The target is the sulfatase-modifying factor enzyme domain-containing protein from Campylobacterales.

Target sequence: MKNEIQTIIKKVGPTRVEIDNTILNVEDYKDIQPGSDVVIFKTKNKDYKLSLNLDCDLVENIKHEIIGGFHYSLVPKDFKARNNISKKRAEKLRGINEFSIWTQEHRPTCSPKGMSYIKKYDCWVDIYMCNSEHKKYGTSAAGLHFLAGGNSYGRINPKGEDNFLYKDFKAVAKQYGKRFITWDEFITAARGVKEFASAGNDDNGITKHHPDFISKYGIEQATGHNWIWSEKIDNEKAVLVGGIRDNGVNAGSRASGWYSYVWYSFWGIGCRFACDSLNPVRKSRK

Starting minibinder: MSLLEQMKQAIREGDEERAQELYNYAQEEYNAGNSDNVEELIEVIILAEVFEDDEEEAKDIVEE

All structures and outcomes here were computed rather than measured, by scoring predicted interfaces.

The first step, L47G + E57D, scored far below the starting design, which remained the reference. Binder L47 had only grazed target N84, whereas binder E57 formed salt bridges with target R89 and K216. The variant could not be placed reliably. Glycine may have destabilized helix 3, and the shorter aspartate may have lacked reach.

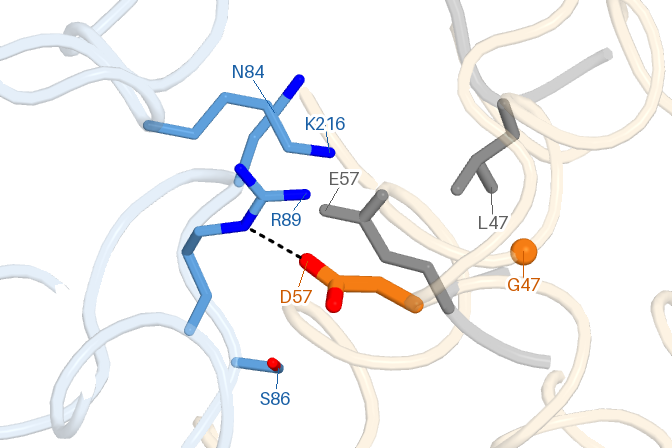
E57D + L47G beside target N84, S86, R89 and K216, with old side chains gray, new ones orange and target residues blue. In every panel, a dashed line is a polar contact in that particular model; a bond that most other predictions lack is treated as absent in the text.

E39L + D53Y also scored far below the reference. Binder E39 had rested against target F196, and binder D53 had paired with target K120 and R191. No dependable pose emerged, perhaps because tyrosine put uncharged bulk where an acid had complemented basic residues.

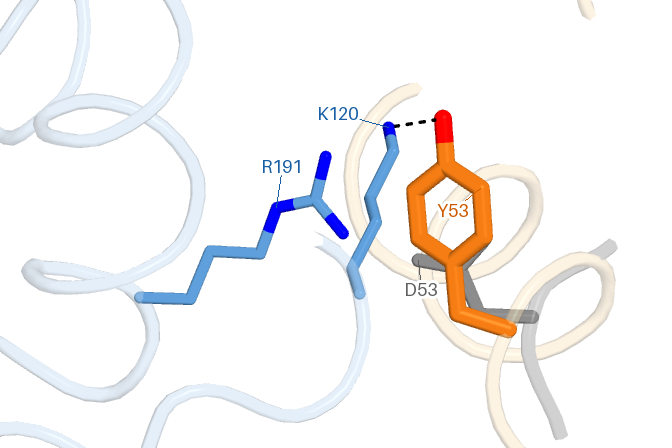
D53Y with target K120 and R191.

I42R + E64Q scored far above the reference and replaced it. In a shifted pose, binder R42 kept the contact with target F196 and reached V249, while binder Q64 kept a hydrogen bond to the target's K87 backbone. Binder Y30 and I45 met target F196 as binder E39 left it, and binder Y23 hydrogen-bonded to target R254. Fuller packing around the aromatic ring may explain the gain, though neither mutation was tested alone.

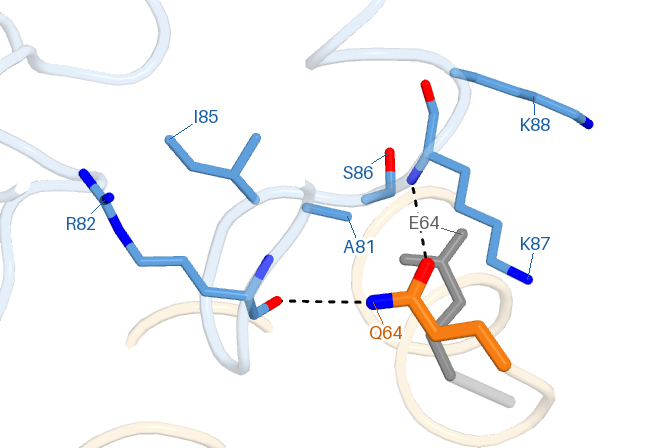
E64Q near target A81, R82 and I85 through K88.

With E43Q + E49W, the design scored above the reference, and both mutations were carried forward. Binder Q43 gave up a hydrogen bond to target N83. Binder E49 had bridged target R191 and R254 but sat near the like-charged E195; the tryptophan instead lay against target E195, F196 and R254. Broad packing and relief of repulsion plausibly outweighed the losses, which included hydrogen bonds from binder Y23 and Q27 to target R254.

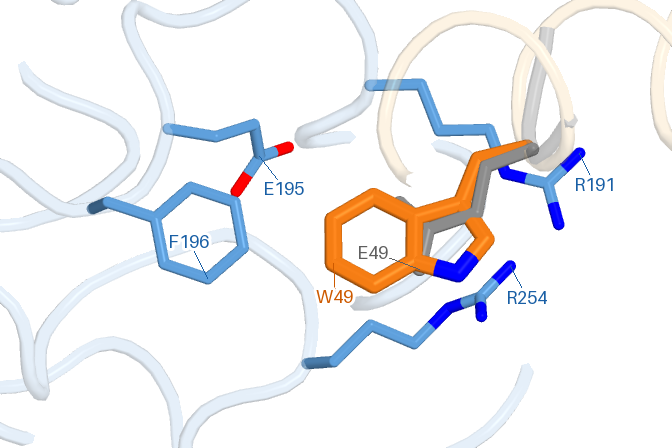
E49W among target R191, E195, F196 and R254.

E57Q + D60E, both in helix 4, scored below the new reference. Binder Q57 still hydrogen-bonded to the target's S86 backbone but lost the salt bridges to target R89 and K216. Binder E60 stayed paired with target K88 and added a hydrogen bond to S86, apparently too little to offset the missing charge.

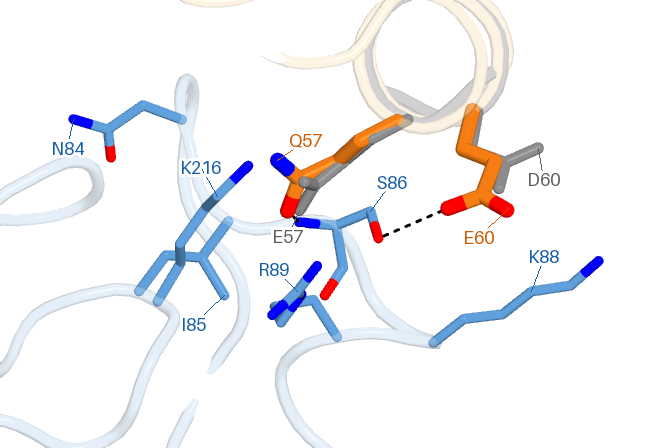
E57Q + D60E facing target S86, K88, R89 and K216.

The next step, V50L + I61M, scored far below the reference. Binder position 50 still touched target N84, while M61 retained target N84 through S86 but lost N83. Binder E57 also lost its hydrogen bonds to target S86, suggesting that the reshaped hydrophobic side chains disturbed the fit along this loop.

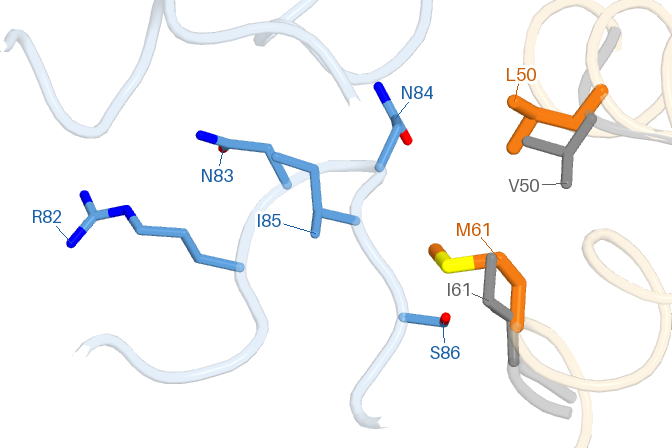
I61M + V50L along target R82 through S86.

V50I + E52D scored below the reference. Binder I50 kept target N84 and added R191, but shortening binder E52 removed its salt bridges to target R191 and R254. Binder E57 also lost a hydrogen bond to target S86. Either loss could have contributed.

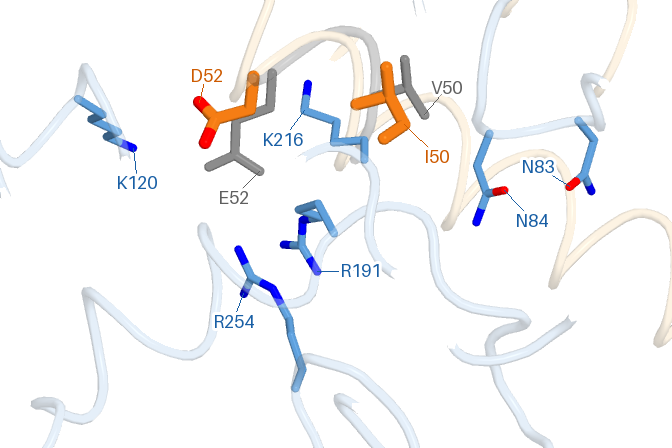
V50I + E52D with target N84, K120, R191 and R254.

R42T + E57W put the score far below the reference. Binder T42 still met target F196, while binder W57 traded its salt bridges for hydrogen bonds to the target backbone at R82 and N83. The pose shifted, separating binder D54 from target R89 and ending binder D60's packing against target K88. A large neutral ring seemed ill suited to this basic patch.

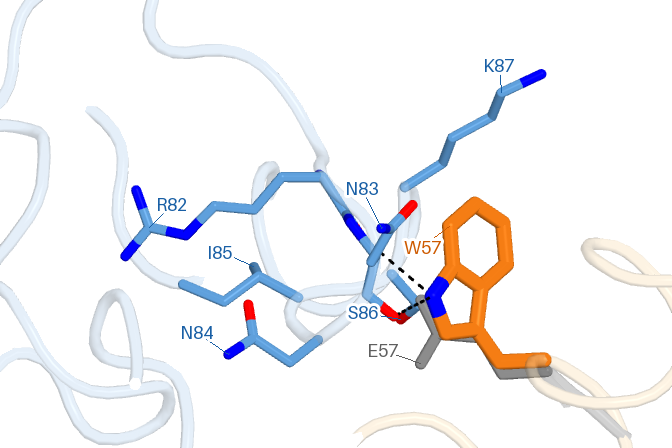
E57W near target R82 through K87, with the old binder superimposed on the new pose.

I46F + Q64N scored far below the reference as well. Binder I46 had nestled among target N84, E195 and F196, and binder Q64 had hydrogen-bonded to the target backbone at R82 and K87. The prediction gave no trustworthy arrangement, so crowding by phenylalanine and the shorter reach of asparagine are only possible causes.

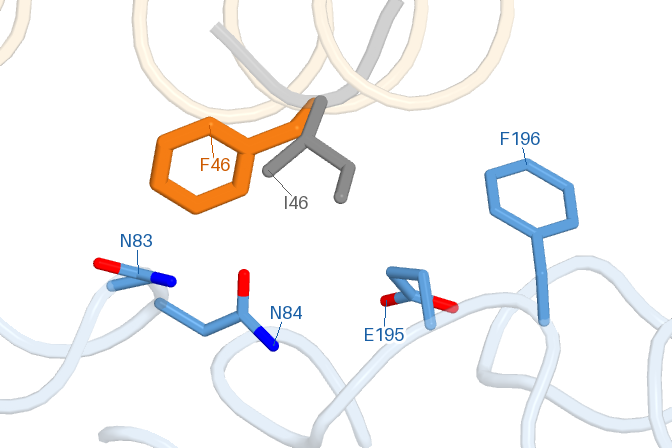
I46F beside target N83, N84, E195 and F196.

I46V + E52Q scored about level with the reference and was not kept. Binder V46 preserved the packing against target N84, E195 and F196, while binder Q52 made no persistent contact. The lost salt bridges to target R191 and R254 therefore looked dispensable, unless valine compensated for them.

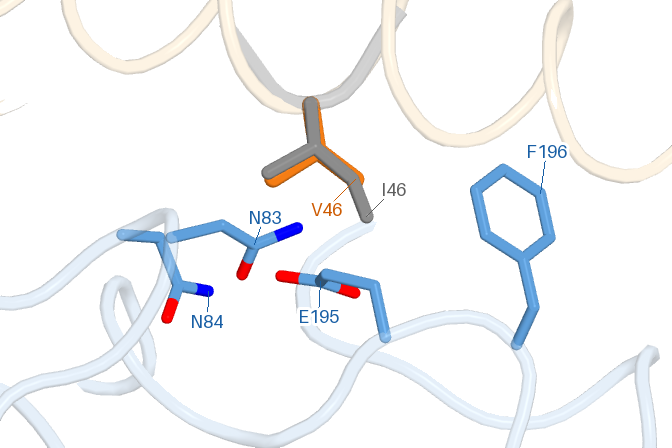
I46V with target N83, N84, E195 and F196.

For Y30L + I46T, the score fell below the reference. Binder L30 only brushed target F196, and binder T46 kept target N84 while losing E195 and F196. New contacts from binder R42 and I45 did not make up the difference. Threonine is close to valine in size, so its polarity may have mattered, as may the loss of the tyrosine ring.

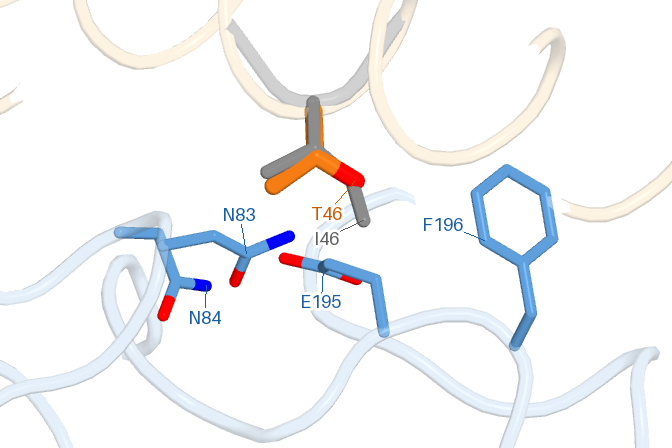
I46T near target N83, N84, E195 and F196.

R42A + I61K scored far below the reference. Binder R42 had leaned on target F196, and binder I61 had lain along target N83 through S86. The variant's placement was too uncertain to read. Alanine presumably removed packing surface, while lysine brought charge into a close-fitting site near basic target residues.

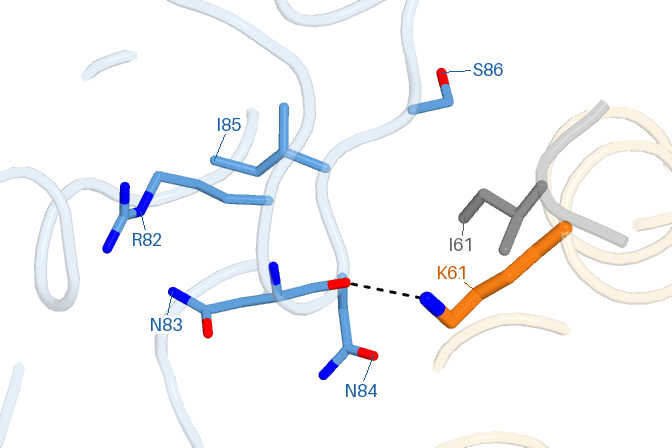
I61K alongside target R82 through S86.

Y30A + D53N scored below the reference. Binder A30 no longer reached target F196. Binder N53 still lay against target R191 and hydrogen-bonded to K216, but its salt bridges to both were gone. Lost aromatic packing and lost charge were both plausible costs, despite added contacts from binder R42 and I45.

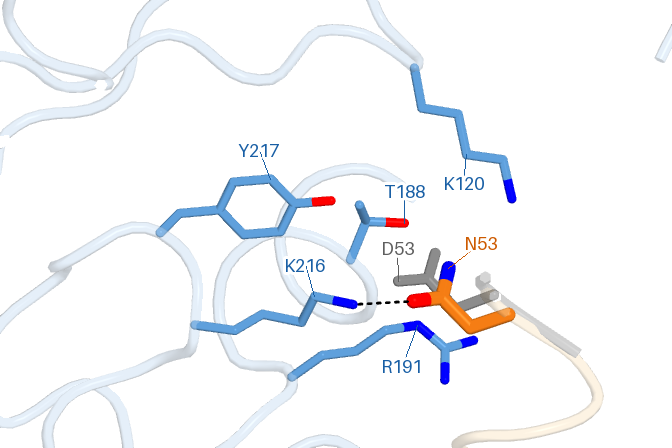
D53N among target K120, T188, R191, K216 and Y217.

R42G + E57K scored far below the reference. Glycine removed the binder side chain that had touched target F196, and lysine reversed the charge facing target R89 and K216. No credible pose was found; a less stable helix and charge repulsion are reasonable explanations.

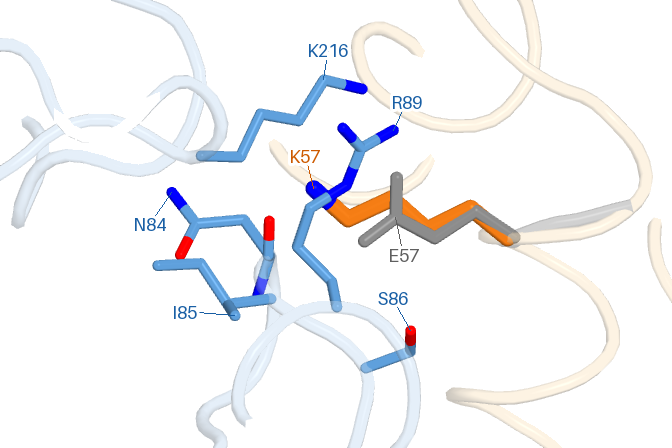
E57K near target S86, R89 and K216, with the variant superimposed on the earlier design's pose.

The best design carried I42R + E43Q + E49W + E64Q. It scored far above the start, and its interface was predicted with confidence.

Final sequence: MSLLEQMKQAIREGDEERAQELYNYAQEEYNAGNSDNVEELRQVIILAWVFEDDEEEAKDIVEQ

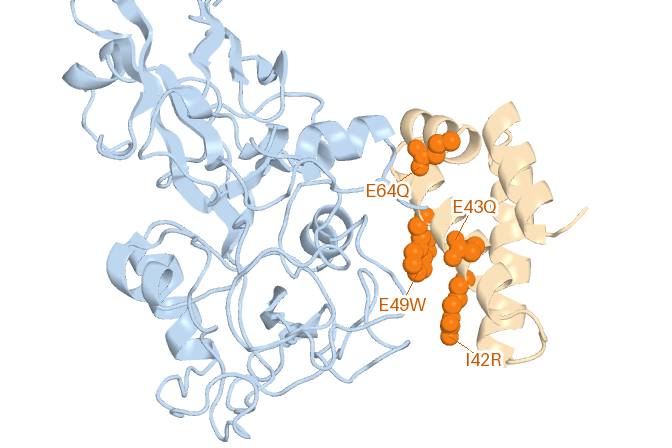
The final complex, with the target pale blue, the binder pale orange and side chains that differ from the start as orange spheres.

The predictions favored a binder that surrounds target F196 with aromatic side chains at binder positions 30 and 49, a long arginine at 42, and isoleucine or valine at 46. Along the target's R82 to K87 stretch, they favored the branched hydrophobic binder residues V50 and I61, with Q64 hydrogen-bonding to the backbone. They also favored acids opposite basic residues: binder E57 for target R89 and K216, D53 for target R191 and K216, D54 for target R89, and D60 for target K88. The charge at binder position 52 appeared less important.

Because mutations came in pairs, these preferences remain inferences. On the binder, the predictions argued against replacing E57, neutralizing D53, trimming Y30 or R42, putting an aromatic or polar residue at 46, enlarging V50, placing a flexible chain at 61, and introducing glycine into helix 3.